Q: The target is a bacterial manganese transport regulator: MEKLSFSLEDYIEEIYNQVLKNGQAKVTAIADALGVRKASVTGALNVLSEKKLINYAPYSPITLTAQGEKIAKEVLKKHENLAEFFVEVLNIPCDEALEIACKMEHIVSDKLFDNMVKLTEYVKSSQTDLKKIF
The starting binder is an antibody Fv, numbered sequentially along each chain: VH: QVQLVQSGAEVKKPGASVKVSCKAFGYSFLRYVIHWVRQAPGQGLEWVGWINIMSKIKNYAQKFQGRVTMTRDTSISTAYMELSRLRSDDTAVYYCARTRDFSDVFSPLLYWGQGTMVTVSS VL: DIQMTQSPSSVSASVGDRVTIACRASQSVNSYLNWYQQRPGKAPQLLIYAASTLNSGVPSRFSGSGSGTDFTLTINSLQPEDFATYYCQQSYTVWTTFGGGTKLEIK

Folding the sequences together gives this model.
């Protein structure tokens, strides 16, 4: 599966989240959520549309193609795996964990990510209570 | 063993609010979606909304928009549904239900709470 | 919203009978169609998901079929414990909806 740049991954994830909330995504809502200018959003949408990952046309709502949805779910899964490590292993509050995971997923190596997932599953399956350490 | 345990029955007057809790046991509360479904006496199932536990992303049925709030507290593995400005036709059993698959709002509802009867009467 | 229409609203049958319950969606839901069984006074239980996949522990006398808009639940040798109300549900959209239910009464 083709790998997107880190910034394009953030855009397709946000589009997916807004489709879940509202049935569609809008340029202003994406810009607000990602903290970027509308022009940056429009540029990213054009690239995603050219890659056939979104439906983007004048006077029409922004939605995902089937391939775009598949990629968005994979990006979201990676994001959620990191957040769960922070919550379950490091006892970080969920909202903070999710925010940090978004920022960190682009710099975490594949080996580090795999090991974080493995440790998280070990902690969950062993029912180890790490809260006493923190 | 996966279990969802809901708060007890409530009797409310019209115009009041009710907050129903749903405490999760035996699974990773963080990784799933919780739906709320109600059933008026002698009637069918009616979907109220869902909340993704990790992200707090949520969606409500149109008829409840503006009157329902779904929240959660991950420190005690508990989801909540609050319904305001109650009417007599809000009298129903309210169920929480967990999706079968991780973080998938389109997943079927595999585990259900025992239900909470909310009675709205003058 | 996608409307789910179940028929019949109730059916009366004898132990050993074959019972068929229909569910129709107002537009295509592909195979995102689930069936639930609700016994009197109990919460619903997942019976079938993805139109035709039996949930773990569900007896093989239950089967589901269909795709798109027309779906069927079949019970192929009705047992006394199958007395319940059955609901279909589309999970194709973020605004999931249930059918009106079919009450199965045993004669």
């Amino acid at each position: 599966m083709e790998k997107l740049s880190f910034s394009l991954e953030d855009y397709i994830e946000e589009i997916y989240n807004q489709v879940l909330k509202n049935g569609q995504a809008k340029v202003t809502a994406i810009a607000d959520a990602l903290g970027v200018r509308k022009a940056s959003v429009t540029g990213a949408l054009n690239v995603l549309s050219e890659k056939k990952l979104i439906n983007y046309a004048p006077y029409s709502p922004i939605t995902l193609t089937a391939q775009g949805e598949k990629i968005a779910k994979e990006v979201l899964k990676k994001h959620e795996n990191l957040a769960e490590f922070f919550v379950e292993v490091l006892n970080i509050p969920c909202d903070e964990a999710l925010e940090i995971a978004c920022k960190m997923e682009h710099i975490v190596s594949d080996k580090l990510f795999d090991n974080m997932v493995k440790l998280t599953e070990y902690v969950k399956s062993s029912q180890t209570d790490l809260k006493k350490i923190f | 063993q996966v279990q969802l345990v809901q708060s007890g029955a409530e009797v409310k007057k019209p115009g009041a609010s009710v907050k129903v809790s749903c405490k999760a046991f035996g699974y990773s509360f963080l990784r799933y979606v919780i739906h709320w479904v109600r059933q008026a006496p002698g009637q069918g199932l009616e979907w109220v909304g869902w909340i993704n536990i990790m992200s707090k992303i949520k969606n409500y049925a149109q008829k409840f928009q503006g009157r329902v709030t779904m929240t959660r507290d991950t420190s005690i593995s508990t989801a909540y549904m609050e319904l305001s400005r109650l009417r007599s036709d809000d009298t129903a059993v309210y169920y929480c239900a967990r999706t079968r698959d991780f973080s998938d709002v389109f997943s079927p509802l595999l585990y259900w709470g025992q239900g909470t009867m909310v009675t709205v009467s003058s | 919203d996608i409307q789910m229409t179940q028929s019949p609203s109730s059916v009366s049958a004898s132990v050993g009978d074959r019972v068929t319950i229909a569910c129709r969606a107002s537009q295509s839901v592909n195979s995102y169609l689930n069936w639930y069984q609700q016994r009197p006074g109990k919460a619903p239980q997942l019976l079938i998901y993805a139109a035709s996949t039996l949930n773990s522990g569900v007896p093989s006398r239950f089967s589901g079929s269909g795709s798109g808009t027309d779906f069927t639940l079949t019970i192929n040798s009705l047992q006394p414990e199958d007395f319940a109300t059955y609901y279909c549900q589309q999970s194709y959209t973020v605004w999931t909806t249930f059918g009106g239910g079919t009450k199965l009464e045993i004669k």
Where do they meet?

A: On a mostly helical site. The antibody surrounds target Leu20 and its neighbours, and covers a patch where target Glu80, Glu84 and Asp95 lie among Ala83, Val87, Cys94 and Leu98. All structures and outcomes here come from computed predictions, not from measurements.

Q: What does heavy-chain Asn59→Asp do in CDR-H2?

A: It is predicted to weaken binding. Asn59 hydrogen-bonds to the backbone of target Leu20 and Lys21. The variant has no reliable pose, but aspartate's inability to donate such bonds is a plausible cause. The start remains the template, the best design so far.

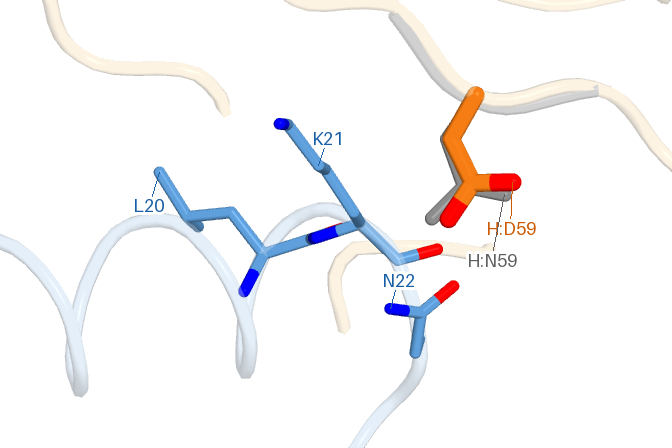
Heavy-chain Asn59→Asp overlaid on the template's pose, old side chain gray and new orange, with target Leu20, Lys21 and Asn22 in blue. Only one of the repeated predictions is pictured each time, with dashes for its possible hydrogen bonds; only those that persist from model to model count as bonds in the text.

Q: And heavy-chain Ile57→Glu, in the same loop?

A: Predicted binding weakens. Ile57 rests against target Asn17 and Lys21, and a charged group may suit that packing poorly, though the variant cannot be placed with confidence.

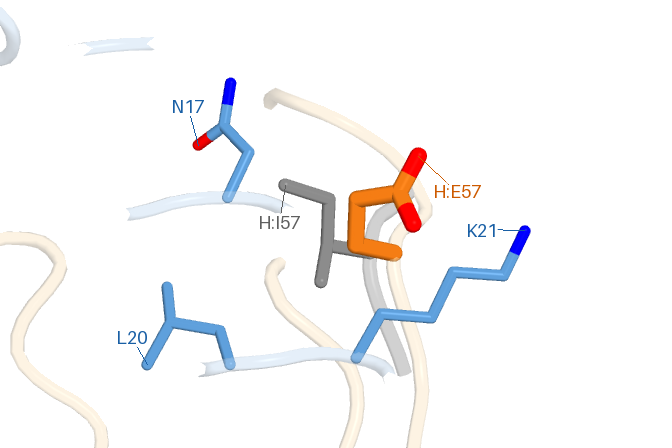
Heavy-chain Ile57→Glu with target Asn17, Leu20 and Lys21.

Q: What about nearby heavy-chain Ser55→Gly?

A: This replacement is expected to weaken binding. Ser55 only grazes target Leu98, and the variant's pose is uncertain, so contacts do not explain the loss. Glycine might loosen the loop.

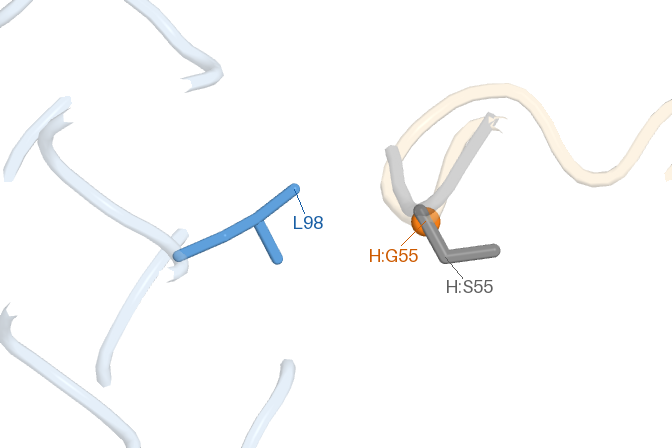
Heavy-chain Ser55→Gly with target Leu98.

Q: How does heavy-chain Asn59→Pro fare?

A: Binding is predicted to weaken. No dependable pose emerges, but proline has no donor to replace the hydrogen bonds to the target backbone.

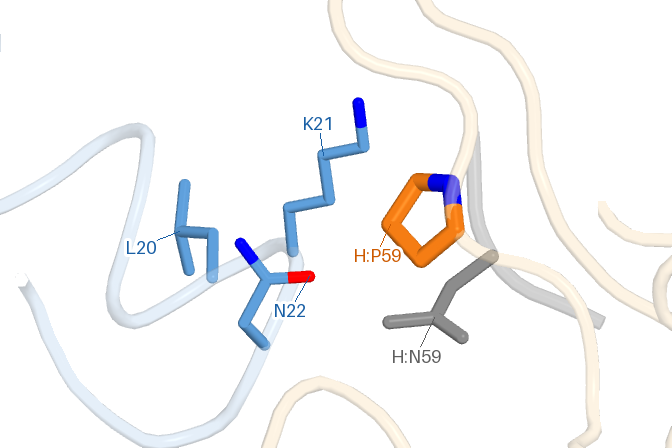
Heavy-chain Asn59→Pro with target Leu20, Lys21 and Asn22.

Q: And heavy-chain Leu30→Pro, in CDR-H1?

A: It weakens predicted binding. Leu30 lies against target Val87 and Cys94. Proline may shorten that hydrophobic reach or bend the loop, although its placement is unresolved.

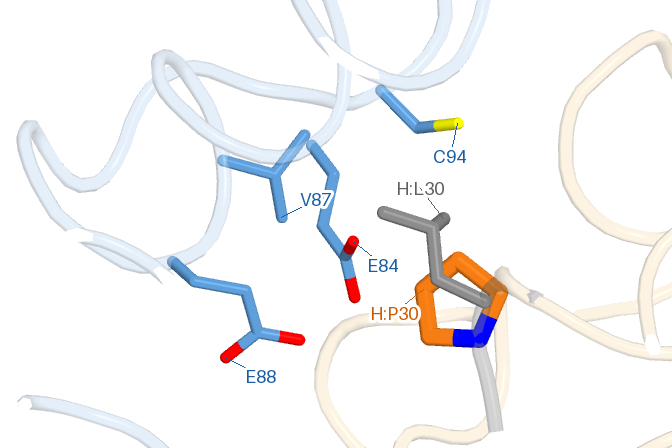
Heavy-chain Leu30→Pro overlaid on the template's pose, with target Glu84, Val87, Glu88 and Cys94.

Q: What comes of heavy-chain Met54→Tyr, in CDR-H2?

A: Weaker binding is predicted. Met54 nestles among target Glu80, Ala83, Glu84 and Leu98. The variant lacks a trustworthy pose; a rigid ring may not fit where flexible methionine does.

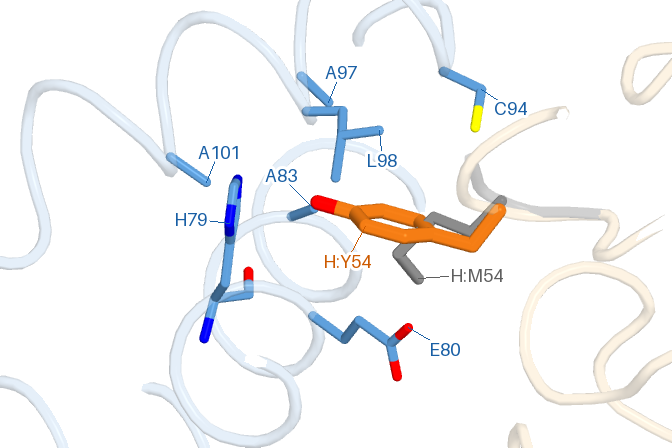
Heavy-chain Met54→Tyr overlaid on the template's pose, with target residues including Glu80, Ala83 and Leu98.

Q: What about heavy-chain Leu30→Ile?

A: It is predicted to strengthen binding and enters the template. Isoleucine keeps the contacts with target Val87 and Cys94 and adds packing against Glu84. Branching nearer the backbone may fit this surface more closely.

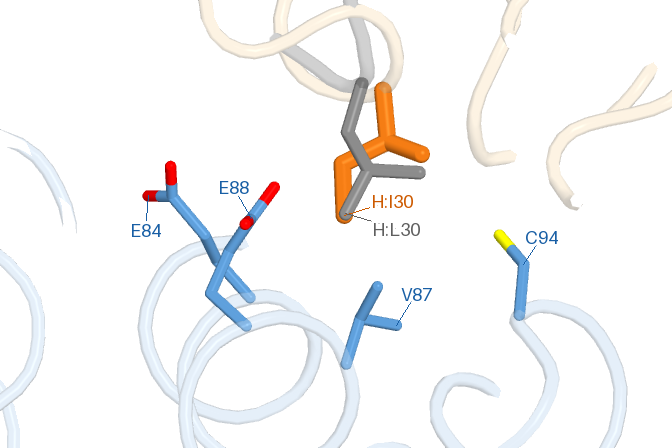
Heavy-chain Leu30→Ile with target Glu84, Val87, Glu88 and Cys94.

Q: And heavy-chain Asn52→Ile, in CDR-H2?

A: Predicted binding strengthens greatly, and the replacement is carried forward. Asn52 merely brushes target Glu80, while isoleucine just reaches target Leu20. Such light contacts do not explain so large a gain, though a nonpolar side chain may sit better beside the leucine.

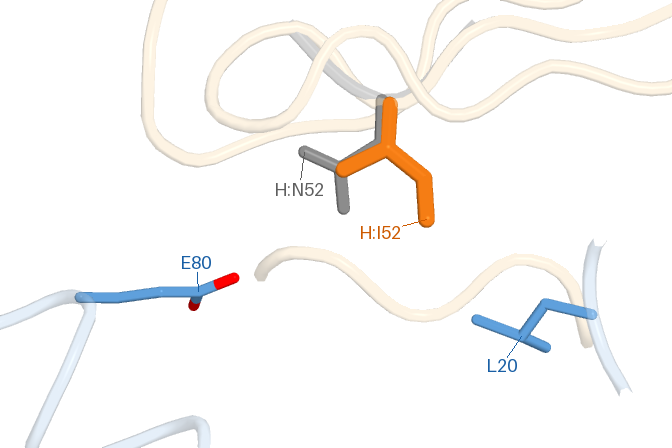
Heavy-chain Asn52→Ile with target Leu20 and Glu80.

Q: What does heavy-chain Val105→Leu do in CDR-H3?

A: Against the new template, it is predicted to weaken binding sharply. Valine hardly meets target Leu20, and the variant has no reliable pose, so the cause is unclear. Leucine might crowd the loop.

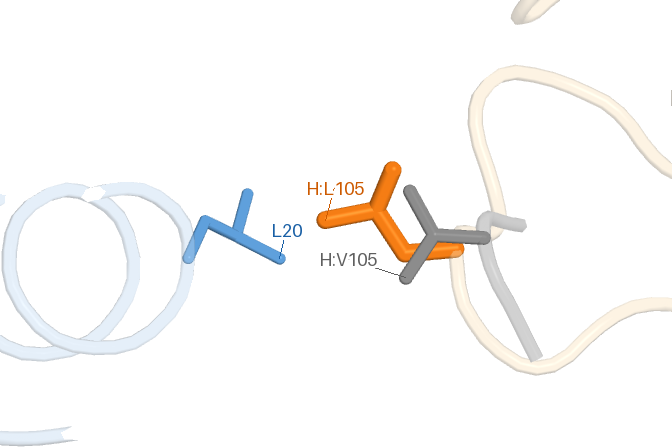
Heavy-chain Val105→Leu with target Leu20.

Q: How does the round with heavy-chain Asn59→Thr go?

A: Modelled binding weakens. Threonine keeps the hydrogen bond to the backbone of target Leu20 but loses that to Lys21. Its hydroxyl apparently replaces the amide only in part.

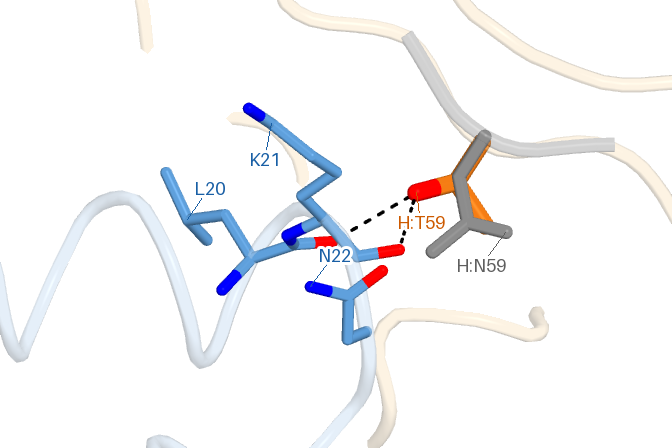
Heavy-chain Asn59→Thr with target Leu20, Lys21 and Asn22.

Q: And heavy-chain Asn59→Trp?

A: Much weaker binding is predicted. The ring spreads over target Leu20, Lys21, Asn22 and Gly23, but the backbone hydrogen bonds disappear. Heavy-chain Ile57 gains contact with target Leu20 while heavy-chain Phe106 loses it. Broader packing seems a poor trade for those bonds.

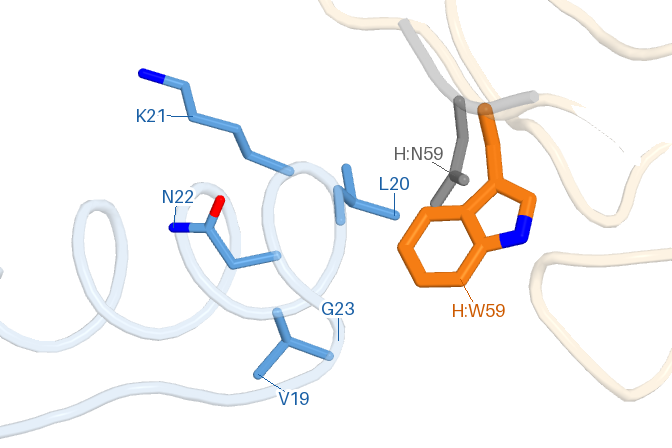
Heavy-chain Asn59→Trp with target Val19 through Gly23.

Q: What about heavy-chain Met54→Lys?

A: It is expected to weaken binding severely. In this template methionine contacts target Glu80, Ala83 and Leu98. The lysine variant cannot be positioned confidently, but burying a charge there is probably costly despite the acids nearby.

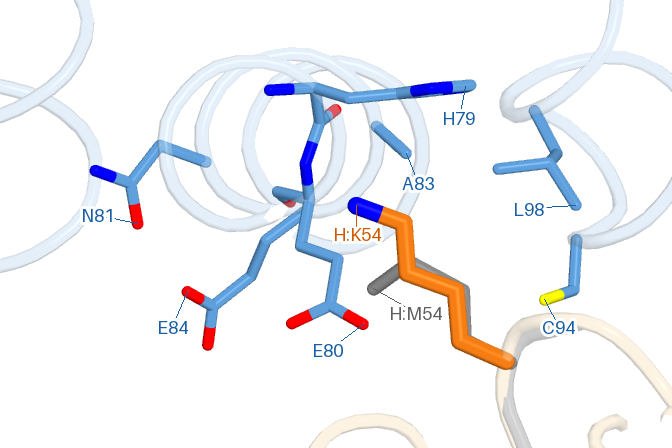
Heavy-chain Met54→Lys overlaid on the template's pose, with target residues including Glu80, Ala83 and Leu98.

Q: What follows from heavy-chain Ile57→Arg?

A: Computed binding weakens greatly. Arginine still touches target Asn17 but leaves Lys21, and heavy-chain Asn59 loses its bonds to the target backbone. A new salt bridge between heavy-chain Asp104 and target Lys73 does not compensate. Together with the glutamate result, this suggests that either charge fits poorly here.

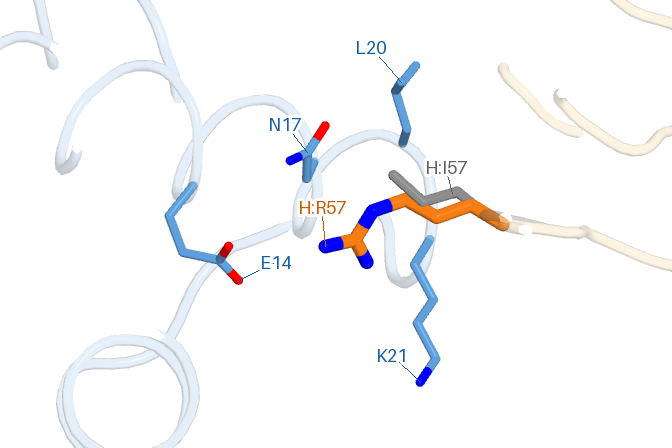
Heavy-chain Ile57→Arg with target Glu14, Asn17, Leu20 and Lys21.

Q: And heavy-chain Arg31→Ser, in CDR-H1?

A: The prediction is weaker binding. Arginine hydrogen-bonds to target Asn81 and lies against Glu84, forming a salt bridge; serine offers only a hydrogen bond to Glu84. Heavy-chain Ser28 gains packing with target Glu88 and Lys124, and heavy-chain Phe102 with target Lys77, but arginine's contacts seem to matter more.

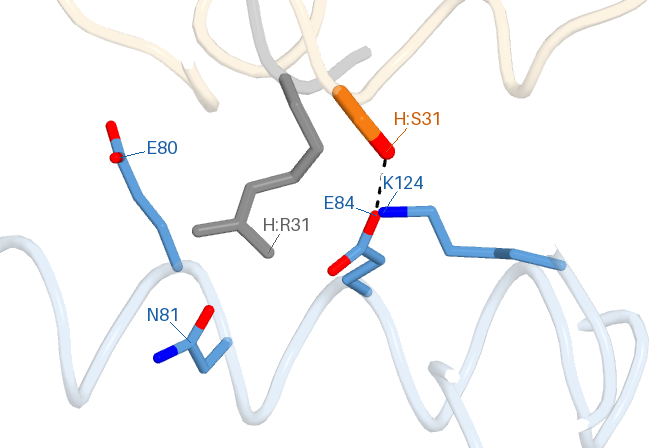
Heavy-chain Arg31→Ser with target Glu80, Asn81, Glu84 and Lys124.

Q: How does light-chain Val94→Thr fare in CDR-L3?

A: It is predicted to weaken binding. Both side chains touch target Leu20, but heavy-chain Asn59 loses its bond to the backbone of target Lys21. The shapes are similar, so the added polarity may be what disturbs this cluster.

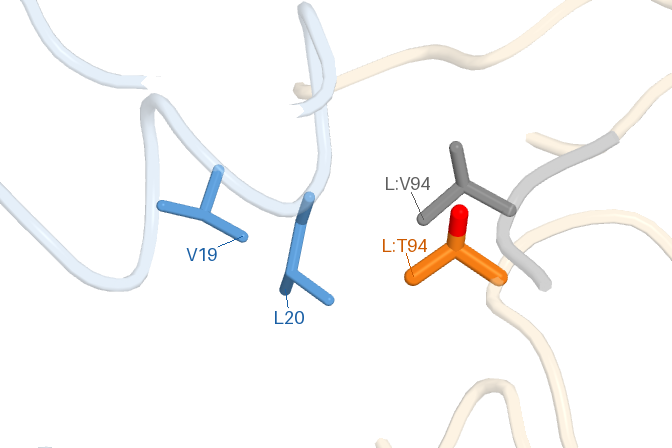
Light-chain Val94→Thr with target Val19 and Leu20.

Q: And light-chain Tyr32→Arg, in CDR-L1?

A: Predicted binding strengthens, and arginine joins the template. Tyrosine has no consistent target contact, whereas arginine forms a salt bridge with target Glu69. Heavy-chain Asp104 also pairs with target Lys73. These attractions presumably outweigh the repulsion between the new arginine and that same lysine.

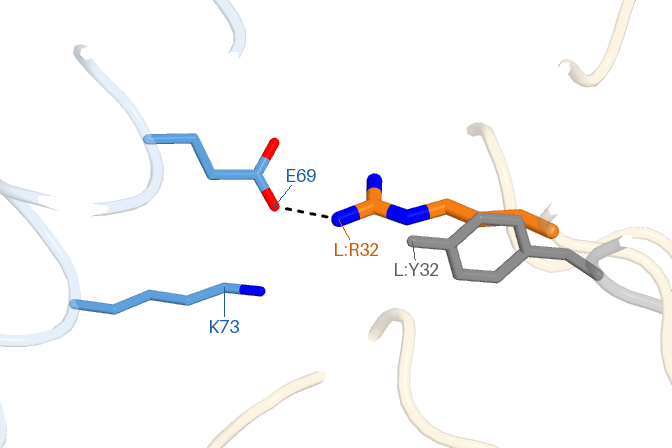
Light-chain Tyr32→Arg with target Glu69 and Lys73.

Q: What does heavy-chain Ile57→Met do?

A: Predicted binding is essentially unchanged, so the template keeps isoleucine. Methionine preserves the packing against target Asn17 and Lys21 and also reaches Leu20. Another nonpolar chain seems acceptable here, but the added contact brings no clear benefit.

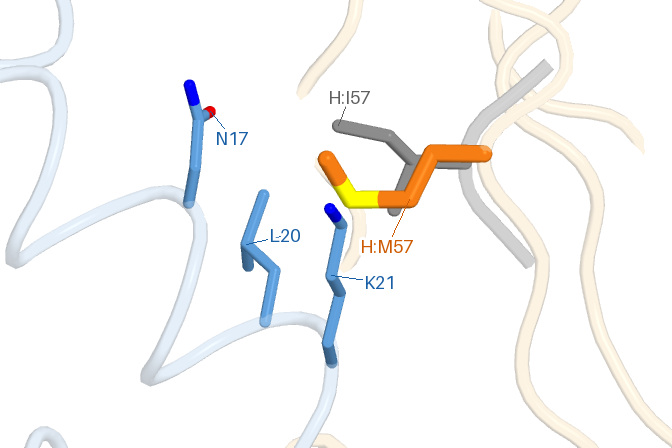
Heavy-chain Ile57→Met with target Asn17, Leu20 and Lys21.

Q: Which design ranks best overall?

A: The one with heavy-chain Leu30→Ile/Asn52→Ile and light-chain Tyr32→Arg. It has a confidently modelled interface and is predicted to bind far more strongly than the start. Its sequence is: VH: QVQLVQSGAEVKKPGASVKVSCKAFGYSFIRYVIHWVRQAPGQGLEWVGWIIIMSKIKNYAQKFQGRVTMTRDTSISTAYMELSRLRSDDTAVYYCARTRDFSDVFSPLLYWGQGTMVTVSS VL: DIQMTQSPSSVSASVGDRVTIACRASQSVNSRLNWYQQRPGKAPQLLIYAASTLNSGVPSRFSGSGSGTDFTLTINSLQPEDFATYYCQQSYTVWTTFGGGTKLEIK

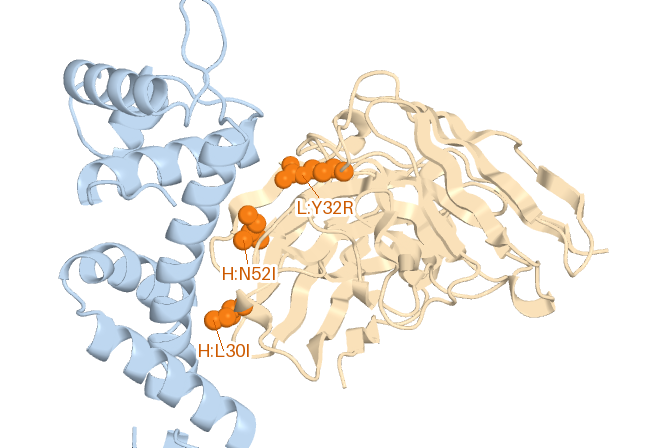
The whole complex, target pale blue and binder pale orange, with heavy-chain Ile30 and Ile52 and light-chain Arg32 as orange spheres.

Q: So what does this target want from a binder?

A: The predictions favor nonpolar company for target Leu20, supplied by heavy-chain Trp50 and Phe106 and light-chain Val94. Nearby, they favor heavy-chain Asn59 bonding to the target backbone, and isoleucine or methionine at heavy-chain position 57. Heavy-chain Ile52 and Val105 matter greatly despite scant contact.

On the other patch, they favor heavy-chain Ile30 and Met54 against the hydrophobic surface around target Cys94. The target's acids are met by positive side chains: heavy-chain Arg31 for Glu80 and Glu84, heavy-chain Lys56 and Arg72 for Asp95, and light-chain Arg32 for Glu69.

In the heavy chain, they disfavor charge at 57, lysine or tyrosine at 54, proline at 30, serine at 31, glycine at 55, leucine at 105 and every tested substitute for Asn59. In the light chain, they disfavor polar threonine at 94, beside target Leu20.